Engineer: The target is 2-hydroxychromene-2-carboxylate isomerase from Hyphomicrobiales: MTARIETYYDFRSPYAYFADYRVRKGNLGFADDVEWVGRPIFIDVILNLQNGRDPWAPYVDTLIPPKRAYLMADIRRMAEFYGAPCRPSWKCPARPNQVPALCVASLLSGPTEKIFRSAIFDGLWHEQKDISHPAVLRELLSRAGGDPALLEQAGDPSVHDALTQQTVQAYQSGVFGTPTFVWNGEIFFGADRLDVLAWKINRAARQPA

The starting design is a 68-residue minibinder: MSKNEKAVAVIVKAMMKKDNSKYTIETLEYRLAFLKRQLKKVKNPELRKQIKELIEVIEKEIERQRGQ

Backbone model:
Amino acid sequence: MTARIETYYDFRSPYAYFADYRVRKGNLGFADDVEWVGRPIFIDVILNLQNGRDPWAPYVDTLIPPKRAYLMADIRRMAEFYGAPCRPSWKCPARPNQVPALCVASLLSGPTEKIFRSAIFDGLWHEQKDISHPAVLRELLSRAGGDPALLEQAGDPSVHDALTQQTVQAYQSGVFGTPTFVWNGEIFFGADRLDVLAWKINRAARQPA
Amino acid sequence: MSKNEKAVAVIVKAMMKKDNSKYTIETLEYRLAFLKRQLKKVKNPELRKQIKELIEVIEKEIERQRGQ
Repeated sequence: MTARIETYYDFRSPYAYFADYRVRKGNLGFADDVEWVGRPIFIDVILNLQNGRDPWAPYVDTLIPPKRAYLMADIRRMAEFYGAPCRPSWKCPARPNQVPALCVASLLSGPTEKIFRSAIFDGLWHEQKDISHPAVLRELLSRAGGDPALLEQAGDPSVHDALTQQTVQAYQSGVFGTPTFVWNGEIFFGADRLDVLAWKINRAARQPA
Repeated sequence: MSKNEKAVAVIVKAMMKKDNSKYTIETLEYRLAFLKRQLKKVKNPELRKQIKELIEVIEKEIERQRGQ
């Protein structure tokens, strides 16, 4: 039986990129093939709700300086450890606008979503592309075999509304960050939990209820 | 309530806690449009009441700012 794993992600998360990279590279210890289901969310909405702010409030970095310094160093060493290219073109405090890309991703499913998601992650974190630019989105959507009409559809406010609601639903079910993997209702947080996830799934397959 | 209505309720509750005078007219209009779209879909009476109250508060604040 093919295990179905939901992956909650936002493109602006370097750890979500590392998780996407690790899944594509493979060799994570899964005994059988798995079905990866992408679930784009707005991580800023979750972070705002956690801190009692308006869900659409601008991002506010609440990390104290030692935690921020640790995170910056950790991103660099984990990129090296995974062998993942990590060359973003933007610098703090400037942030990429990943919202249009997330809205497009929310209209996709199956292999198209998976290819598009990976292309956006690579565009942002390796290839130094402006993923907010319509021409870039069109190119990457086309590469994934997606319907070009989806680019215009993704601009409809109702798509943003639906994705916001889906994000809040994820938050209510226990998602507090990205990447988050969900299998049979069990939550695994972080790119460094993929090995544990594989171990858990393999174990369940040997010991069916 | 449905999962969608529960999500809307969380958003509405977060918006009700905020001082609307701190937002630009553009931001208030964006929020107003969201609430009006949700009012067309939401069936739960208490949530509908909260949405209507918030719409009224936001419309009053927009009018106040346009009068300045």

How does it sit?

Analyst: Two binder helices lie against the target's loop from Gly52 to Pro58 and its helical stretch from Pro157 to Gln172. All structures and binding effects here are computed, not measured, and may be mistaken.

Engineer: In helix 2, binder Gln38 hydrogen-bonds to target Gln165. Say we put histidine in place of Gln38. Gain, loss, or no real change in binding?

Analyst: A large predicted loss. The mutant has no reliable docked position. Perhaps the rigid ring cannot reproduce glutamine's hydrogen bonding.

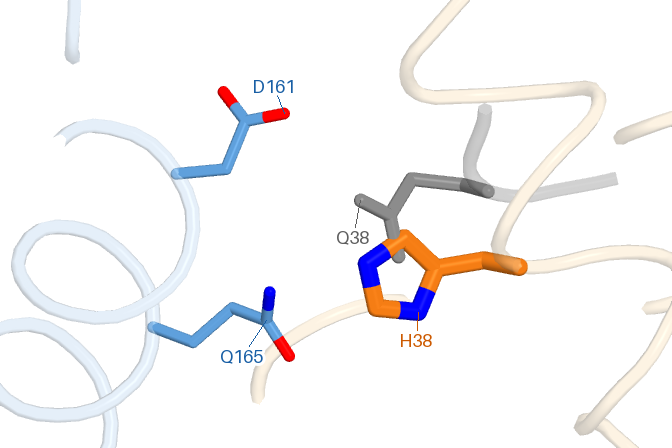
Histidine (orange) in place of Gln38 (gray), with target Asp161 and Gln165 (blue). Only one of the repeated predictions is pictured each time, with dashes for its possible hydrogen bonds; the text counts only contacts that most of the models share.

Engineer: Nearby, binder Tyr30 rests against target Trp56 and hydrogen-bonds to His160. Is binding better with phenylalanine in place of Tyr30?

Analyst: Yes, far better in prediction, making this the current lead. The ring still meets Trp56 without the hydrogen bond, so burying the hydroxyl may have cost more than that bond repaid.

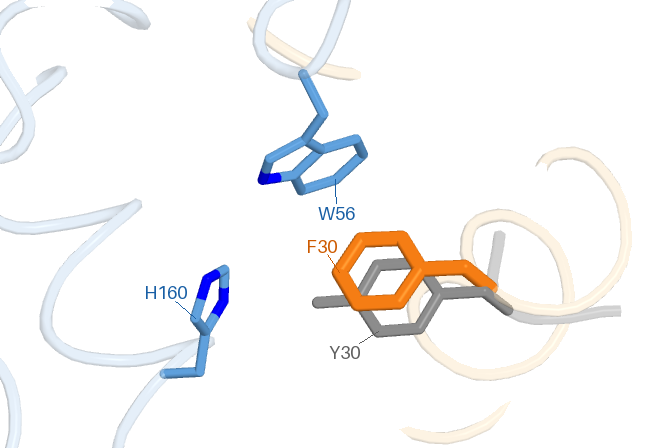
Phenylalanine in place of Tyr30, with target Trp56 and His160.

Engineer: Binder Lys41, in helix 2, has no lasting target contact. What does leucine in its place do?

Analyst: It sharply weakens predicted binding. Leucine makes no lasting contact either, while binder Lys3 and Ala14 gain contacts with target Gln169 and Pro55, respectively. These changes don't explain the loss.

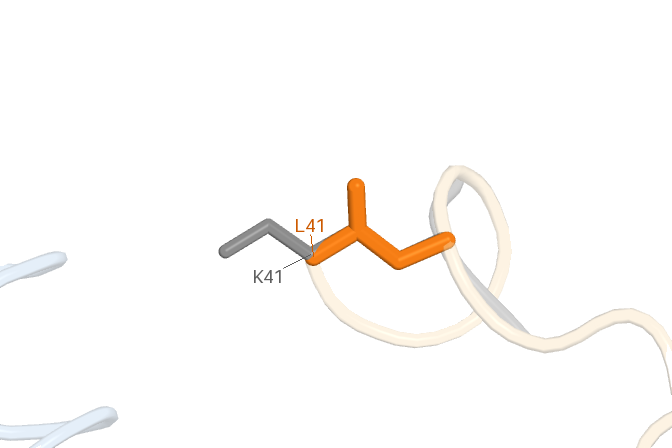
Leucine in place of Lys41, with no target residue nearby.

Engineer: In helix 1, binder Asn4 hydrogen-bonds to target Gln169, and Ala7 nestles against target Gln165 and Val168. Say we put glutamate in place of Asn4 and threonine in place of Ala7. Gain, loss, or neither?

Analyst: A large computed loss. Glu4 only grazes Gln165, Thr7 meets Val168 and Gln169, and binder Val8 and Gln38 lose Gln165. Either mutation could be responsible.

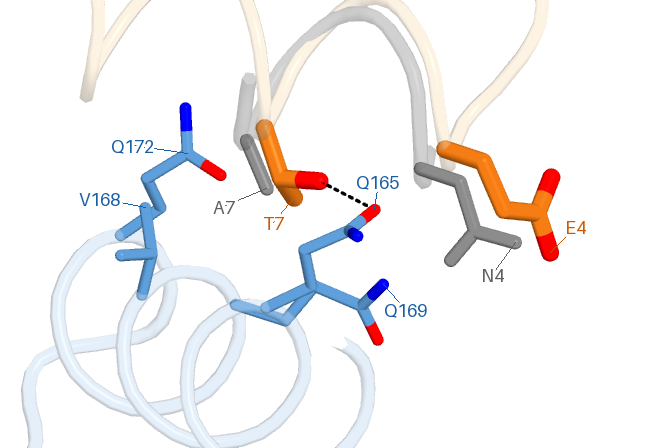
Glutamate and threonine in place of Asn4 and Ala7, with target Gln165, Val168 and Gln169.

Engineer: At those same sites, is binding better with glutamine in place of Asn4 and glycine in place of Ala7?

Analyst: No, it is predicted to be far worse, and no convincing arrangement emerges. Glycine may loosen the helix and remove packing, but this pair cannot separate the two effects.

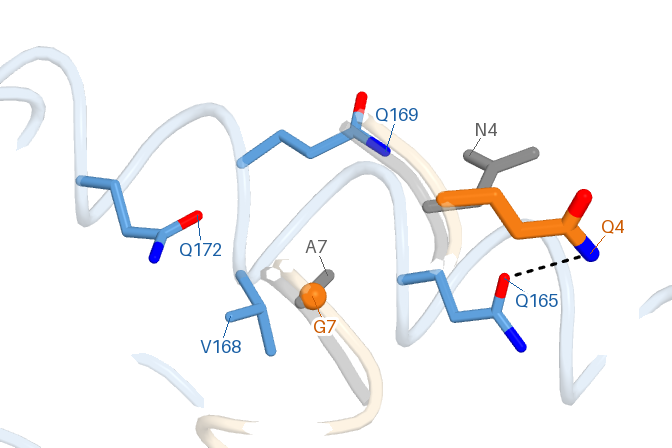
Glutamine and glycine in place of Asn4 and Ala7, with target Gln165, Val168 and Gln169.

Engineer: What does threonine in place of Ala7 do alone?

Analyst: It greatly weakens modelled binding. Its packing shifts from target Gln165 to Gln169, keeping Val168, while binder Arg37 loses target Pro157 and binder Gln38 loses a hydrogen bond to target Asp161. The branched side chain probably nudges the binder out of position.

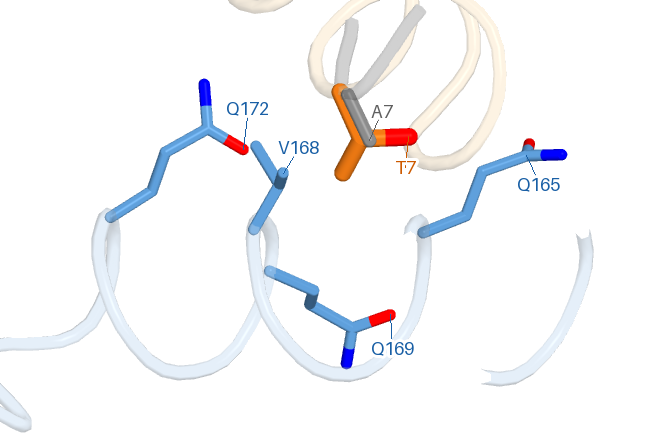
Threonine in place of Ala7, with target Gln165, Val168 and Gln169.

Engineer: Next door, binder Lys6 just brushes target Gln172. Say we put glutamine in its place. Gain, loss, or neither?

Analyst: No real change is predicted, so the current lead stays. Glutamine brushes Gln172 too, suggesting a peripheral site, although binder Arg37 loses target Pro157.

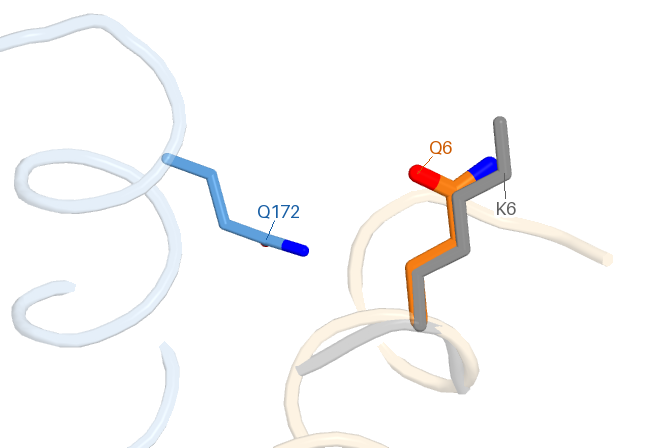
Glutamine in place of Lys6, with target Gln172.

Engineer: Binder Ala14, in helix 1, lightly touches target Leu49, Arg53 and Pro55. Is binding better with arginine in its place?

Analyst: No, far worse by prediction, with no dependable placement. Arginine may be too bulky here, and Arg53 could repel it.

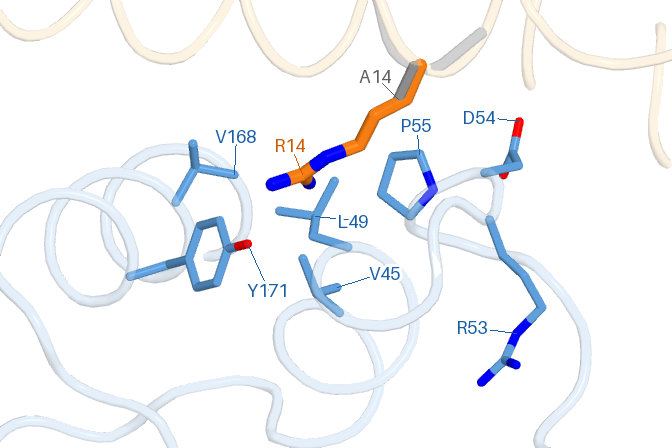
Arginine in place of Ala14, overlaid on the earlier pose, with target Leu49, Arg53 and Pro55.

Engineer: In the binder's loop, Lys18 hydrogen-bonds to the backbone of target Gly52 and lies against Arg53. What does glutamine in place of Lys18 do?

Analyst: It strengthens predicted binding, and this mutant becomes the current lead. Glutamine keeps both contacts and adds target Asp54. Removing a positive charge beside Arg53 plausibly helps.

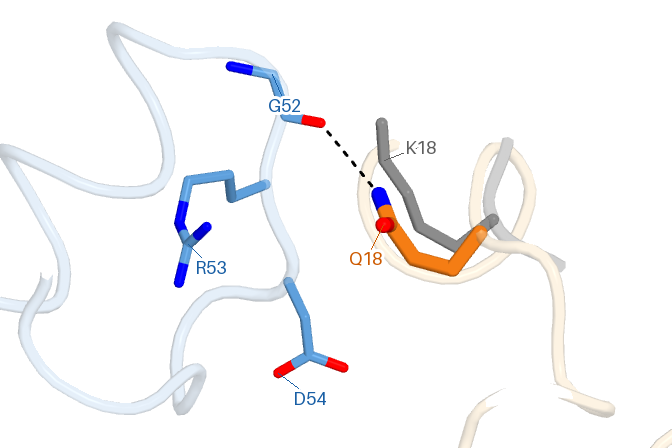
Glutamine in place of Lys18, with target Gly52, Arg53 and Asp54.

Engineer: Binder Phe34, in helix 2, presses against target Trp56 and Asp161. Say we put arginine in its place. Gain, loss, or neither?

Analyst: A large predicted loss. Arginine forms a salt bridge and a backbone hydrogen bond with Asp161 and touches target Thr164, but leaves Trp56, as do binder Ile11 and Met15. The new polar contacts apparently cannot replace that hydrophobic cluster.

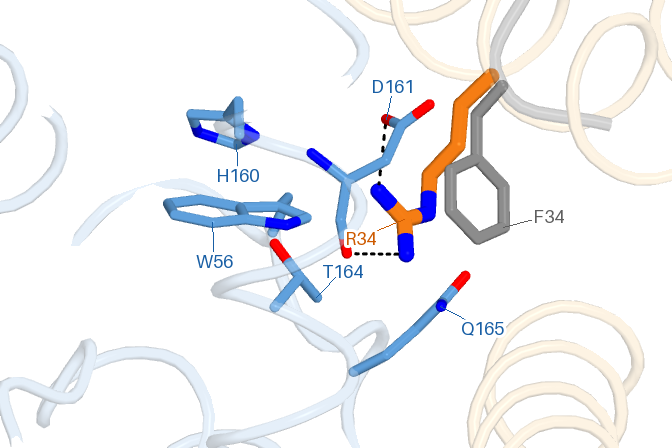
Arginine in place of Phe34, with target Trp56, Asp161 and Thr164.

Engineer: Back at binder Ala7, against target Gln165 and Val168, is binding better with leucine in its place?

Analyst: No, it is computed to be far worse, without a trustworthy fit. As with threonine, there seems to be too little room.

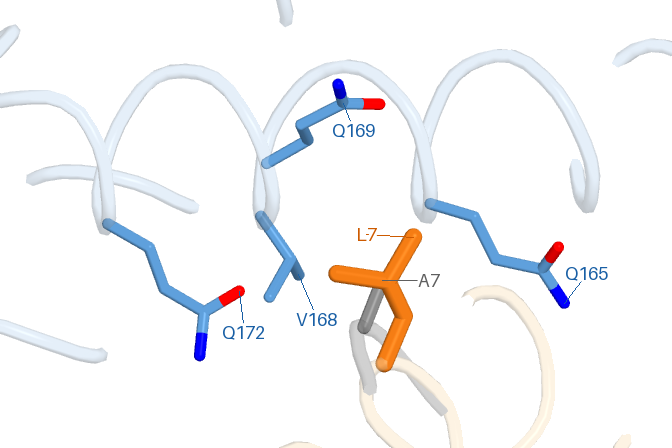
Leucine in place of Ala7, with target Gln165, Val168 and Gln169.

Engineer: Binder Met15, in helix 1, leans on target Trp56. What does tyrosine in place of Met15 do?

Analyst: It greatly weakens predicted binding. Tyrosine meets target Asp54 instead, binder Ile11 loses Trp56, and binder Gln18 loses target Gly52 and Arg53. The stiff ring probably fits this loop less well than flexible methionine.

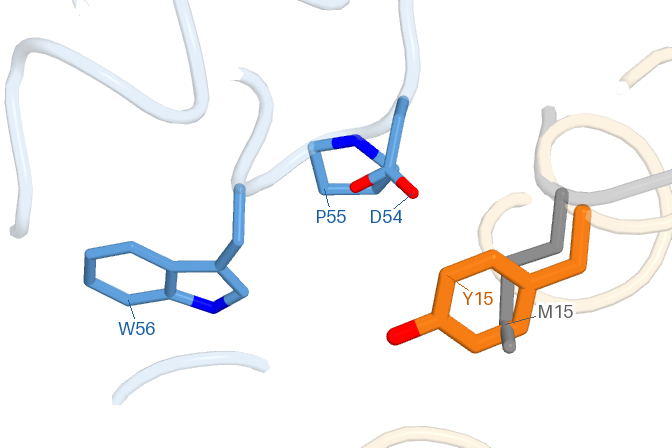
Tyrosine in place of Met15, with target Asp54, Pro55 and Trp56.

Engineer: Binder Arg31, in helix 2, forms a salt bridge with target Asp54 and lies against Trp56. Say we put valine in its place. Gain, loss, or neither?

Analyst: A large modelled loss, with the docking left uncertain. Valine has no charge to pair with Asp54 and probably lacks the reach for Trp56.

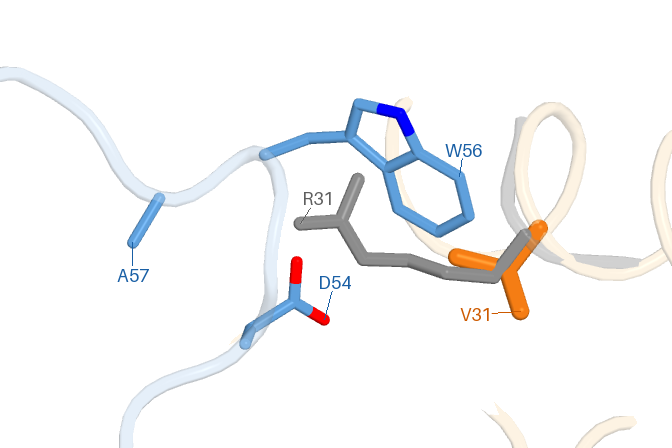
Valine in place of Arg31, overlaid on the earlier pose, with target Asp54, Trp56 and Ala57.

Engineer: Binder Lys6 grazes target Gln172, while Thr27 in helix 2 has no persistent target contact. Is binding better with glutamate in place of each?

Analyst: Yes, better in prediction, and both mutations join the current lead. Glu6 still grazes Gln172, and Glu27 just reaches target Pro58. Such light contacts explain little. The added negative charge might help, but neither mutation can take sole credit.

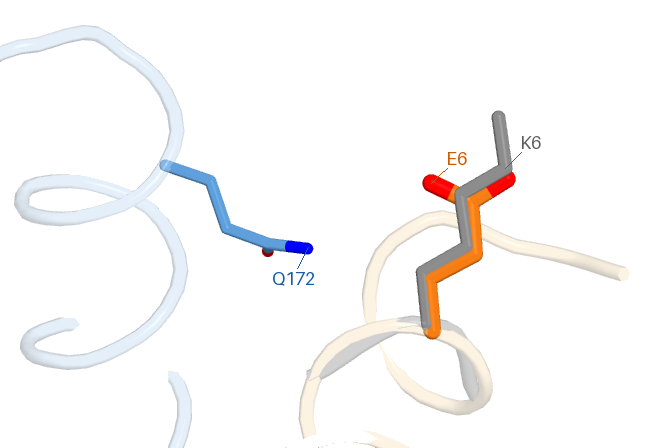
Glutamate in place of Lys6, with target Gln172.

Engineer: Binder Phe30 sits against target Trp56. What does glutamate in place of Phe30 do?

Analyst: It weakens predicted binding. Glutamate holds no stable target contact. Together with the tyrosine comparison, this suggests the site prefers a nonpolar ring.

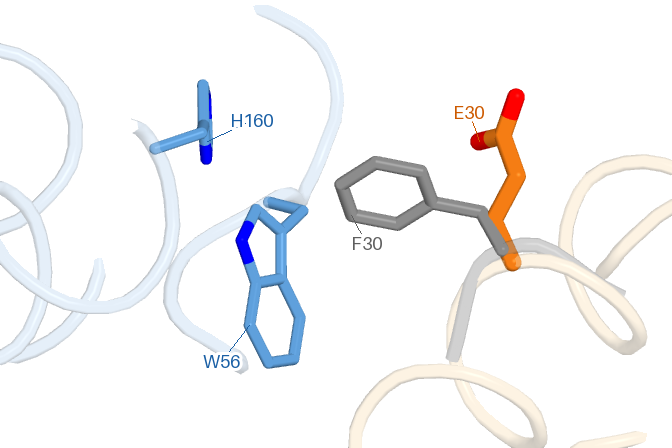
Glutamate in place of Phe30, with target Trp56 and His160.

Engineer: Say we put serine in place of binder Asn4, which hydrogen-bonds to target Gln169. Gain, loss, or neither?

Analyst: No real change is expected, so Asn4 stays. Serine bonds to target Gln165 instead, apparently an even trade.

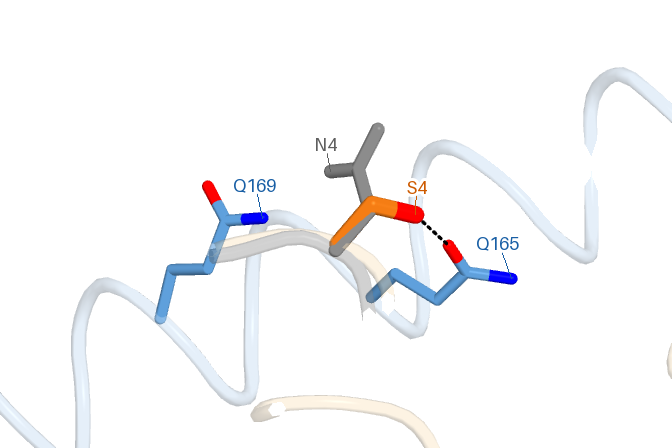
Serine in place of Asn4, with target Gln165 and Gln169.

Engineer: Asn20, in the binder's loop, makes no regular target contact. Is binding better with tyrosine in its place?

Analyst: No, about the same in prediction, so Asn20 stays. Tyrosine also finds no regular partner, which is probably why little changes.

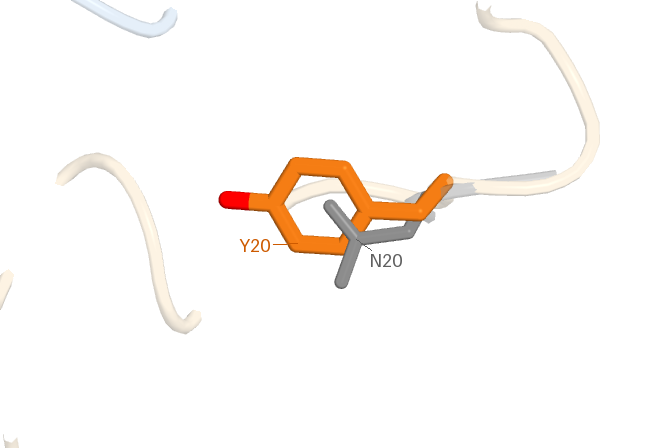
Tyrosine in place of Asn20, with no target residue nearby.

Engineer: Binder Glu6 skims target Gln172. What does histidine in place of Glu6 do?

Analyst: Nothing notable; predicted binding holds steady and Glu6 stays. Histidine skims Gln172 too, again suggesting a tolerant position.

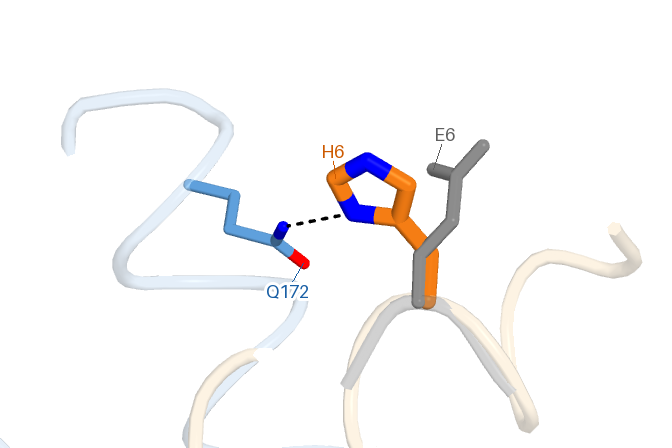
Histidine in place of Glu6, with target Gln172.

Engineer: Which design ranks highest overall?

Analyst: The one carrying Glu6, Gln18, Glu27 and Phe30, predicted to bind far better than the start: MSKNEEAVAVIVKAMMKQDNSKYTIEELEFRLAFLKRQLKKVKNPELRKQIKELIEVIEKEIERQRGQ

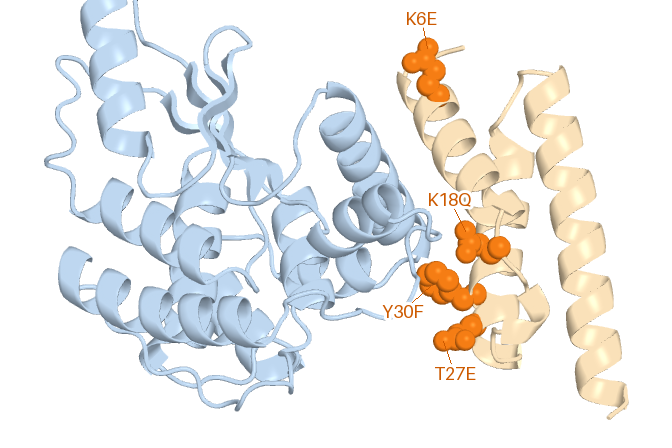
The final complex, with the target pale blue, the binder pale orange and the changed side chains as orange spheres.

Engineer: What does this target want from a binder?

Analyst: The predictions favor a hydrophobic cluster around target Trp56, supplied by binder Ile11, Met15, Phe30 and Phe34. Beside it, they favor a long, positive Arg31 pairing with target Asp54, and a neutral Gln18 bonding to the backbone of target Gly52. Along the target's helix, they favor a small Ala7 against target Gln165 and Val168, and the amide of binder Gln38 bonding to target Asp161 and Gln165.

They disfavor bulk at binder position 7, arginine at 14, tyrosine at 15, polar replacements for either interface phenylalanine and, for unclear reasons, leucine at 41. Binder positions 6 and 20 appear to leave room for variation.